# A nanobody against a RusA family endodeoxyribonuclease

The target is a RusA family crossover junction endodeoxyribonuclease from Acidaminococcus.

Target sequence: MIEFCVFGKPSGKARPRFRLSGHAYNEKKTKTYEQQVGVEFIQAGGKLMPKGIPVGVEVTAYFQVPKSYTKRRKALCRENLELPLKTPDGDNILKIVCDALNGLAWKDDTQVAEMTVRKRYSKAEAFVRVRIWEVKP

Starting nanobody, numbered sequentially along the chain: QVQLQESGGGLVQAGGSLRLSCAASGTTSLIQLIGWYRQAPGKERELVAGISRSGGTYYADSVKSRFTISRDNAKNTVYLQMNSLKPEDTAVYYCAAVLRGSGDDRYWGQGTQVTVSS

Here is the predicted structure of the unmutated complex.
Amino acid sequence: MIEFCVFGKPSGKARPRFRLSGHAYNEKKTKTYEQQVGVEFIQAGGKLMPKGIPVGVEVTAYFQVPKSYTKRRKALCRENLELPLKTPDGDNILKIVCDALNGLAWKDDTQVAEMTVRKRYSKAEAFVRVRIWEVKP
Amino acid sequence: QVQLQESGGGLVQAGGSLRLSCAASGTTSLIQLIGWYRQAPGKERELVAGISRSGGTYYADSVKSRFTISRDNAKNTVYLQMNSLKPEDTAVYYCAAVLRGSGDDRYWGQGTQVTVSS
Repeated sequence: MIEFCVFGKPSGKARPRFRLSGHAYNEKKTKTYEQQVGVEFIQAGGKLMPKGIPVGVEVTAYFQVPKSYTKRRKALCRENLELPLKTPDGDNILKIVCDALNGLAWKDDTQVAEMTVRKRYSKAEAFVRVRIWEVKP
Repeated sequence: QVQLQESGGGLVQAGGSLRLSCAASGTTSLIQLIGWYRQAPGKERELVAGISRSGGTYYADSVKSRFTISRDNAKNTVYLQMNSLKPEDTAVYYCAAVLRGSGDDRYWGQGTQVTVSS
């Protein structure tokens, strides 16, 4: 099992806008984040799971509590009594992380047999935690 | 278990520099993120700078270009170089670590006082 963290605001793989310039800009941001995920995986001692090995992946995205919230609301967020109901969507968060790890943590997306994504508020800074394991029948 | 010890705080005149150190001991191989935080009187504790396991860095806008976070893996120590200090940088500075398997929990140091006089 490998576990690593990625600093920063949770990112998701959003669909392109209709404007061409916006489309290219979104692709560069996505690529940069995917590279960050890959580097953190490697530095944590991550290794490729060979073809035929079923893989589980868990992603927990910790969102920054907005500074504009009241003290009471911030406390609810930090205790996870209020959960983040904001973009990026959970499936988009999972997608960008899995796309970043494709060819790096596993050979093929079809190897990913179990997936979990959670959206939470952080007690301090925003970050994303990723866990990867071999699923044993 | 991880223990964090800050050092390097003190009194400095505006425009001066200080280097803070955060020495980690215990199960330091589990550390995934280390951040420097500060808390001024009457204010909430805020993240100032952070460094990941891979060496990726973060800086708050208020300290960008003036502060530099770095680490020495051989010494299990993270540094915060603070240049061009201003009176508004006066605070207790804390380091904190996020560990593998700890979710969003942080292990905090005791803090070190930084006072910038005008």

All structures and effects described here come from computational prediction and may not reflect real binding.

## CDR1 and CDR3 on the target's strands

Trial 1 combines Q32->L and D104->L, with the starting design as the reference. Q32, in CDR1, packs against target E3, F4 and C5 and hydrogen-bonds to R129 and the E3 backbone. D104, in CDR3, rests on target Y62, S122, K123 and F127 and hydrogen-bonds to the K123 backbone. Under these edits, predicted affinity falls steeply. No reliable binding arrangement emerges, and the trial cannot separate the two edits.

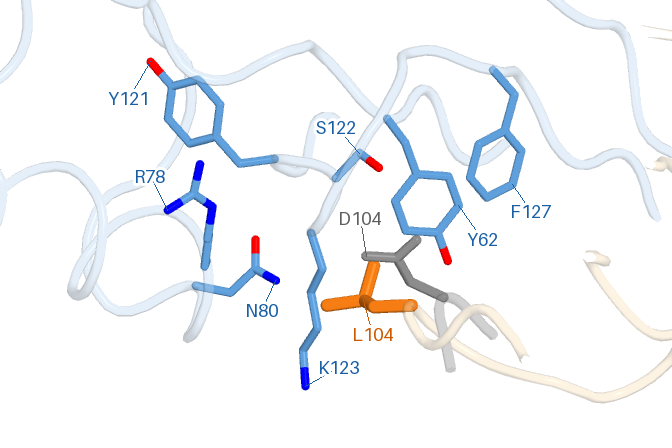
D104->L near target Y62, S122, K123 and F127, with the old side chain gray, the new one orange and target residues blue. Only one of the repeated predictions is pictured each time, with dashes for its possible hydrogen bonds; the text counts only contacts that most of the models share.

Trial 2 makes I34->G in CDR1, where the isoleucine only grazes target F7. The variant is predicted to underperform the reference. Glycine makes no lasting target contact, binder Q32 loses its packing on E3 and its bond to R129, and framework E44 loses its salt bridge to target R78. The isoleucine may support the binder's own structure.

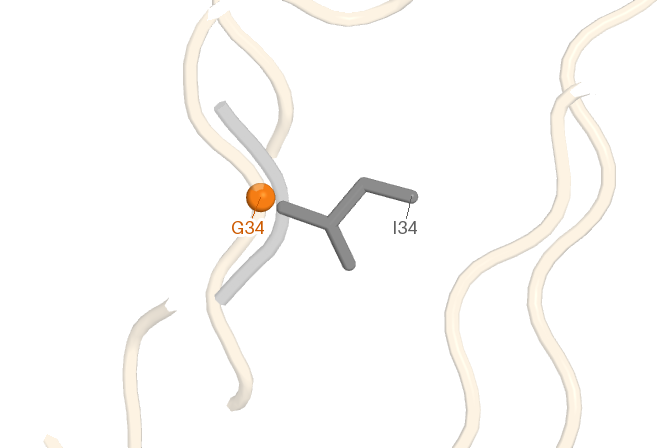
I34->G, with no target residue near enough to be drawn.

Trial 3 pairs Q32->Y with D104->R, replacing the binder's contacts with the target's E3–C5 strand and K123 region. Modeling suggests that the binder loses much of its affinity, and it finds no dependable pose. Both side chains grow, and arginine brings positive charge near target K123, but either edit could be responsible.

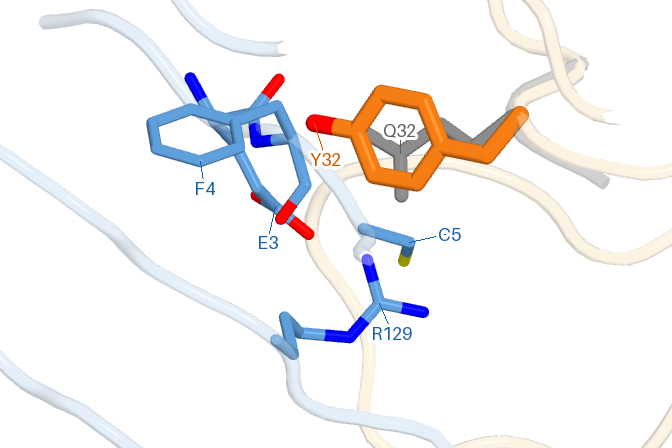
Q32->Y, overlaid on the reference pose, near target E3, F4, C5 and R129.

Trial 4 makes D104->M alone, at the CDR3 position that bonds to the target's K123 backbone. Predicted affinity drops sharply, and the binder's placement becomes uncertain. This site probably needs a compact polar group, which methionine, leucine and arginine all fail to supply.

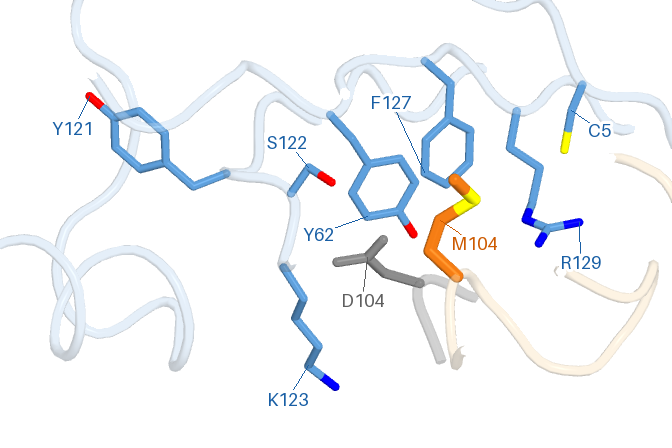
D104->M, overlaid on the reference pose, near target Y62, S122, K123 and F127.

Trial 5 makes L33->I in CDR1, where leucine packs against target C5, F7 and F127. This binder is predicted to fall far short of the reference. Isoleucine touches the same residues, so the contacts do not explain the result. Branching closer to the backbone may suit the loop or this hydrophobic patch less well.

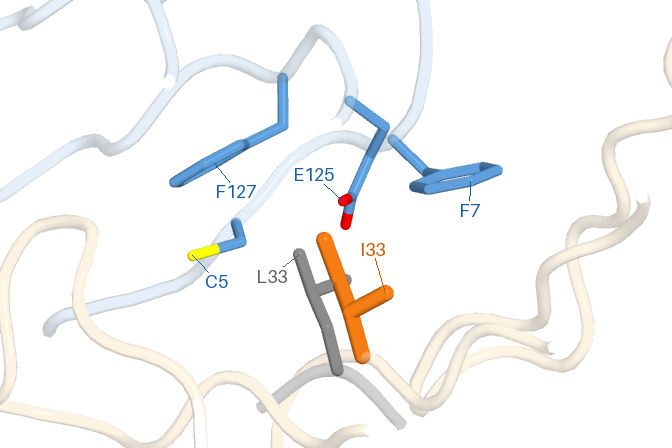
L33->I beside target C5, F7, E125 and F127.

Trial 6 makes Q32->K, replacing the glutamine that lies along target E3–C5 and bonds to R129. The model suggests a loss of affinity. Lysine keeps its contacts with E3 and C5 but not with F4 or R129, and the backbones of binder L99 and G103 also release R129. A positive charge close to that arginine is plausibly unwelcome, despite the acidic E3 nearby.

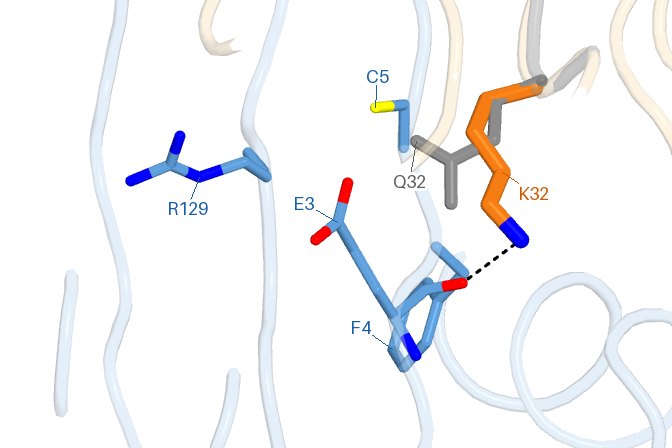
Q32->K beside target E3, F4, C5 and R129.

## CDR2 beside the helix

Trial 7 makes R53->G in CDR2, where arginine rests against A44 in a target helix. Predicted affinity holds about steady, and the reference stays unchanged. Glycine gives up that packing but forms a backbone hydrogen bond to target Q43. The long side chain seems dispensable, or the new bond offsets its loss.

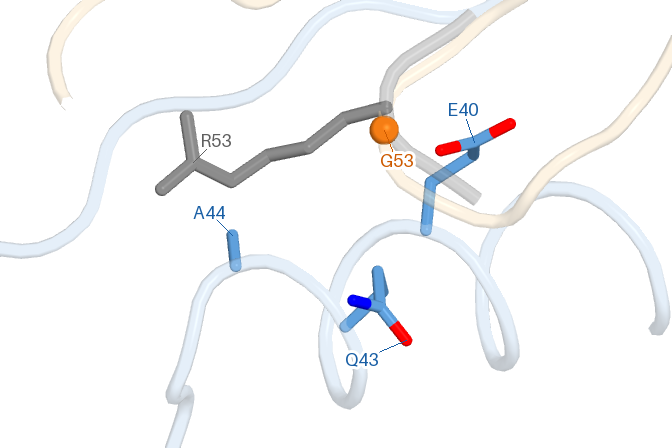
R53->G beside target E40, Q43 and A44.

Trial 8 makes S52->D, replacing a CDR2 serine that packs on target F7 and hydrogen-bonds to E40. The variant is expected to bind far more weakly than the reference, and it has no trustworthy pose. Aspartate is larger and replaces a hydrogen-bond donor with a negative charge, which E40 would probably repel.

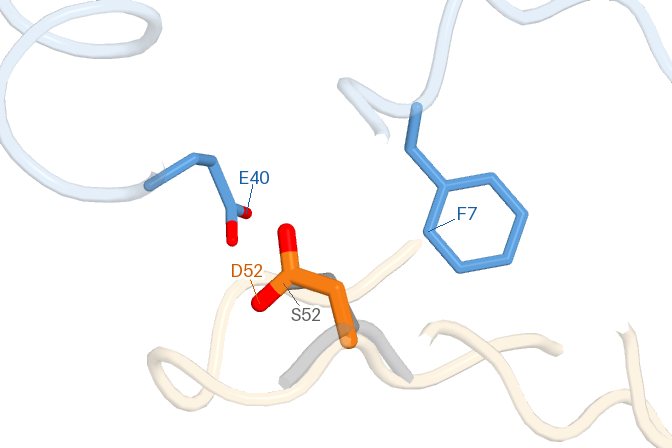
S52->D, overlaid on the reference pose, near target F7 and E40.

## CDR3 along the K123 loop

Trial 9 combines G101->Q and R106->K, both in CDR3. The G101 backbone hydrogen-bonds to target E3, while R106 bonds to target S122, packs on A124 and forms a salt bridge with E125. Modeling points to a large loss of affinity, with no convincing complex. Glutamine could restrict the loop, and lysine lacks arginine's broad hydrogen-bonding group, but their effects cannot be told apart.

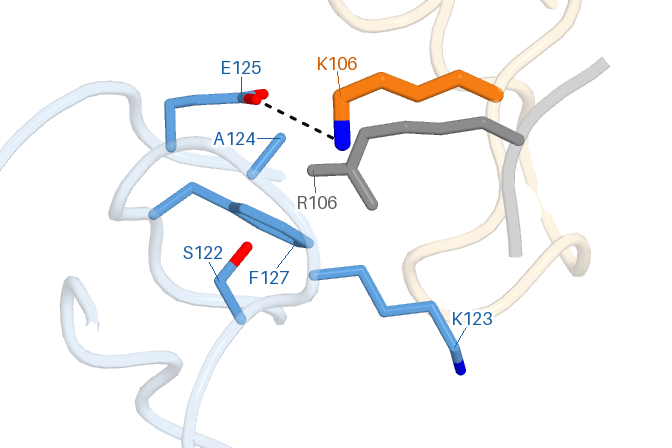
R106->K beside target S122, K123, A124, E125 and F127.

Trial 10 makes R106->N alone, removing the arginine that spans target S122, A124 and E125. Predicted affinity falls a long way, and the model cannot place the binder reliably. Short, neutral asparagine cannot form the salt bridge, which suggests that arginine's reach and charged tip matter here.

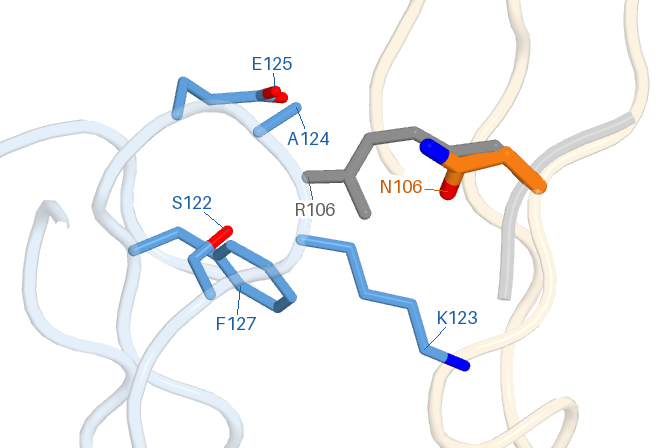
R106->N, overlaid on the reference pose, near target S122, A124 and E125.

Trial 11 makes D104->N, at the aspartate lying against target Y62, S122, K123 and F127. This binder is predicted to outperform the reference and takes its place. Asparagine retains the K123 backbone bond and adds one to the Y121 backbone, although its packing on F127 lapses, as does that of binder Q32 on E3. The amide preserves aspartate's shape while adding a hydrogen-bond donor, a likely advantage beside backbone carbonyls.

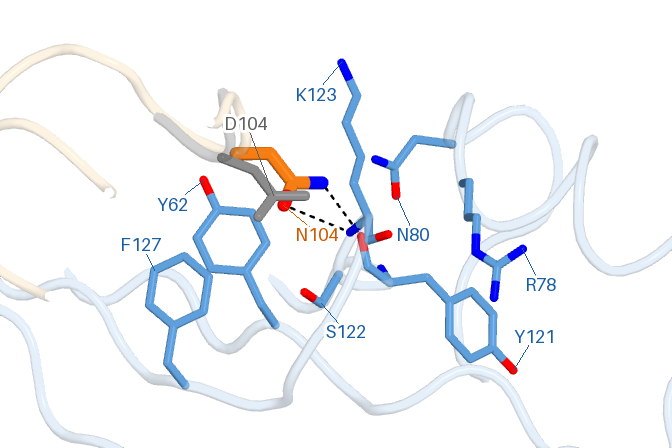
D104->N among target Y62, Y121, S122, K123 and F127.

## The CDR2 and CDR3 sides of the interface

Trial 12 makes G56->I, at a CDR2 glycine with no regular target contact. Modeling suggests that the binder gains affinity, and the edit joins N104 in the reference. Isoleucine packs against target Q36, and binder S102 gains a hydrogen bond to R129. The added side chain probably extends the interface along the helix.

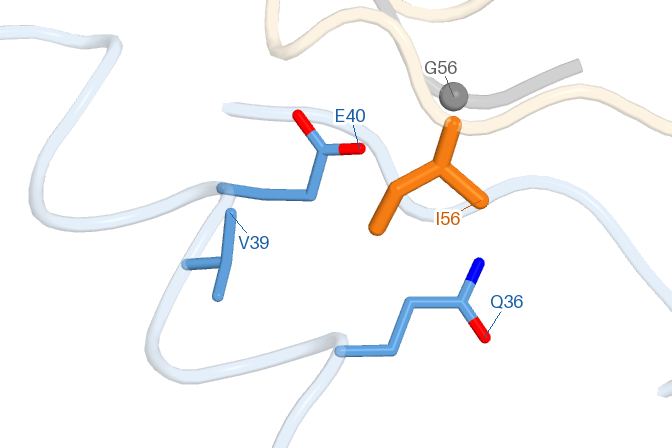
G56->I near target Q36, V39 and E40.

Trial 13 makes D105->M in CDR3, where aspartate forms a salt bridge with target K123. Predicted affinity goes down. Methionine finds no consistent partner, and binder R53, V98 and L99 lose contacts with target Q43, F127 and R129, respectively. The charge pair may help hold the wider interface in register.

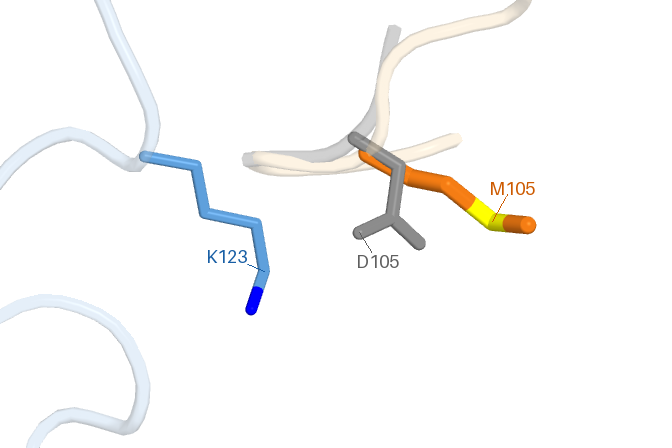
D105->M beside target K123.

Trial 14 makes S52->Y, replacing the CDR2 serine that still hydrogen-bonds to target E40. The variant is predicted to do far worse than the reference, without a credible binding pose. Tyrosine has a hydroxyl too, but carries it on a large ring. Together with the aspartate result, this suggests a tight site suited to a small, neutral donor.

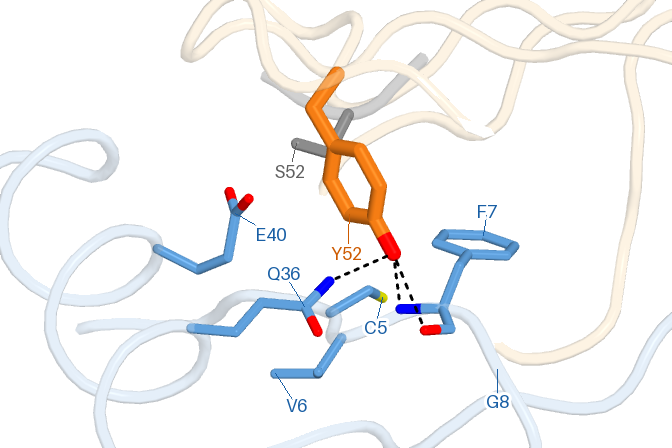
S52->Y near target F7, Q36 and E40.

## Around the target's first strand

Trial 15 makes Q32->L alone. In the current reference, this glutamine packs on target F4 and C5 and bonds to the E3 backbone, but no longer to R129. The model suggests a gain in affinity, and the variant becomes the reference. Leucine trades the hydrogen bond for packing across E3, F4 and C5, while framework Y37 loses its packing on target A124. An uncharged, nonpolar side chain appears to suit this surface. The result also casts suspicion on D104->L in trial 1, although the surrounding sequence has since changed.

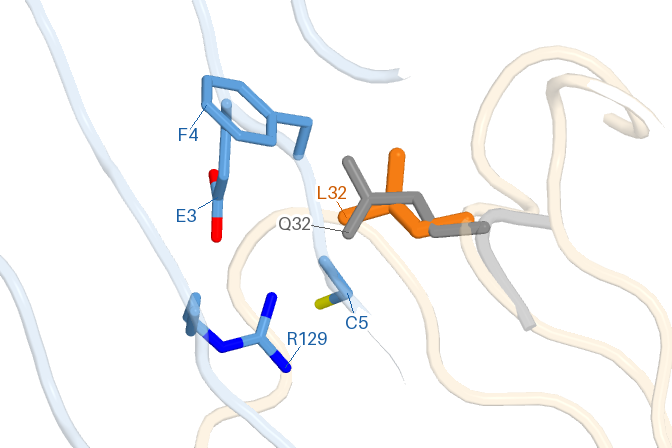
Q32->L beside target E3, F4, C5 and R129.

Trial 16 makes R100->N in CDR3, where arginine packs against target E3. Under this edit, predicted affinity declines. Asparagine still touches E3, but binder R106 loses its hydrogen bond to the target's E125 backbone. The local contacts offer little explanation, though weaker attraction to the acidic E3 or a shift in the loop could contribute.

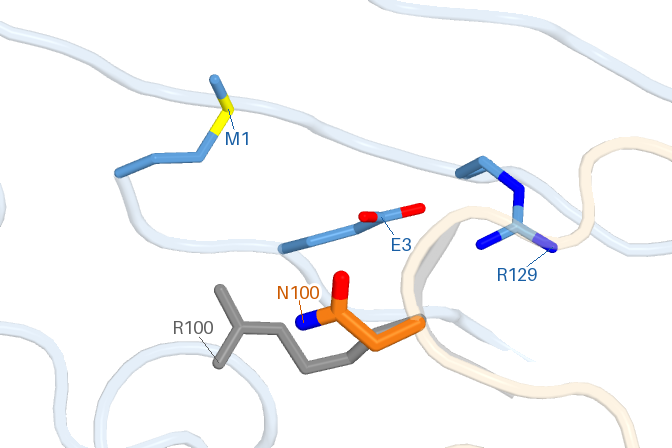
R100->N near target M1, E3 and R129.

## CDR2 between the helix and F7

Trial 17 combines S54->A and Y58->H in CDR2. S54 packs on target V39 and Q43 and bonds to E40 through both its side chain and its backbone, while Y58 has no persistent target contact. This binder is predicted to surpass the reference, and both edits are kept. Alanine retains the backbone bond and packs on V39, E40 and Q43, and histidine rests against target F7. Nonpolar packing on the helix and contact between rings could each help, but neither edit is tested alone.

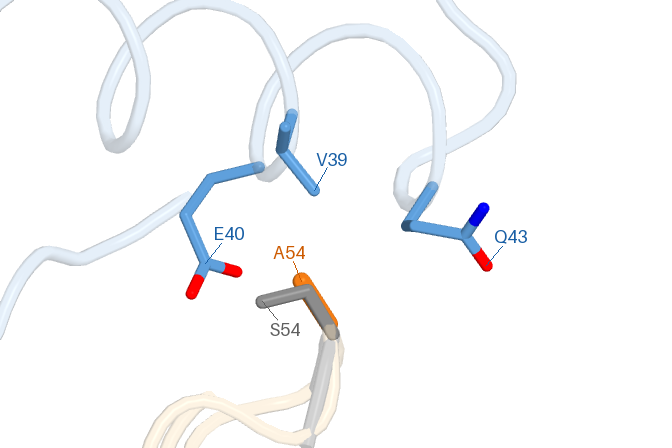
S54->A against target V39, E40 and Q43.

## The complex and what the target asks of a binder

The best design carries Q32->L, S54->A, G56->I, Y58->H and D104->N. It is predicted to bind far better than the starting nanobody, with a confidently modeled interface.

Final sequence: QVQLQESGGGLVQAGGSLRLSCAASGTTSLILLIGWYRQAPGKERELVAGISRAGITHYADSVKSRFTISRDNAKNTVYLQMNSLKPEDTAVYYCAAVLRGSGNDRYWGQGTQVTVSS

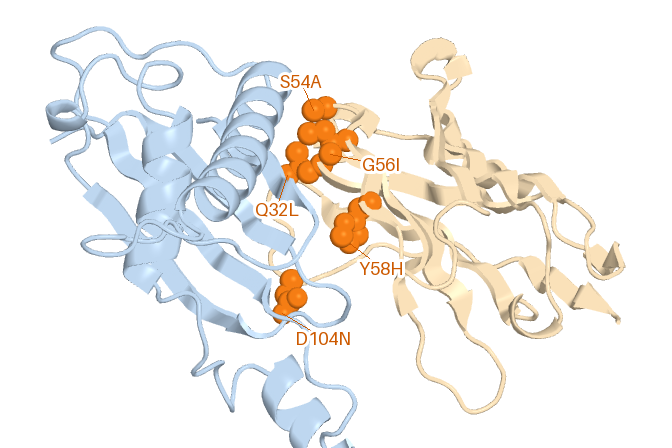
The final complex, with the target pale blue, the binder pale orange and side chains that differ from the start as orange spheres.

On the target's strands, the predictions favor nonpolar packing: binder L32 along E3–C5, L33 on C5, F7 and F127, and V98 on F127. They disfavor lysine at binder position 32, isoleucine at 33 and glycine at 34.

Around the target's K123 loop, they favor closely matched polar groups. Binder position 104 does best with a compact amide that bonds to the target backbone, and poorly with methionine. D105 supplies the negative charge for target K123, and R106 the long, positive side chain for E125. The rest of CDR3 meets target E3 and R129 largely through its backbone, with arginine preferred to asparagine at position 100. Framework E44 pairs with target K74 and R78, and Y37 with E125, though neither binder position is varied.

Along the helix, the predictions favor a small donor, binder S52, facing target E40, and argue against acid or bulk at that position. Binder position 53 tolerates losing its side chain, while 56 benefits from a hydrophobic one that reaches target Q36. Binder A54 on the helix and H58 on target F7 are supported only as a pair.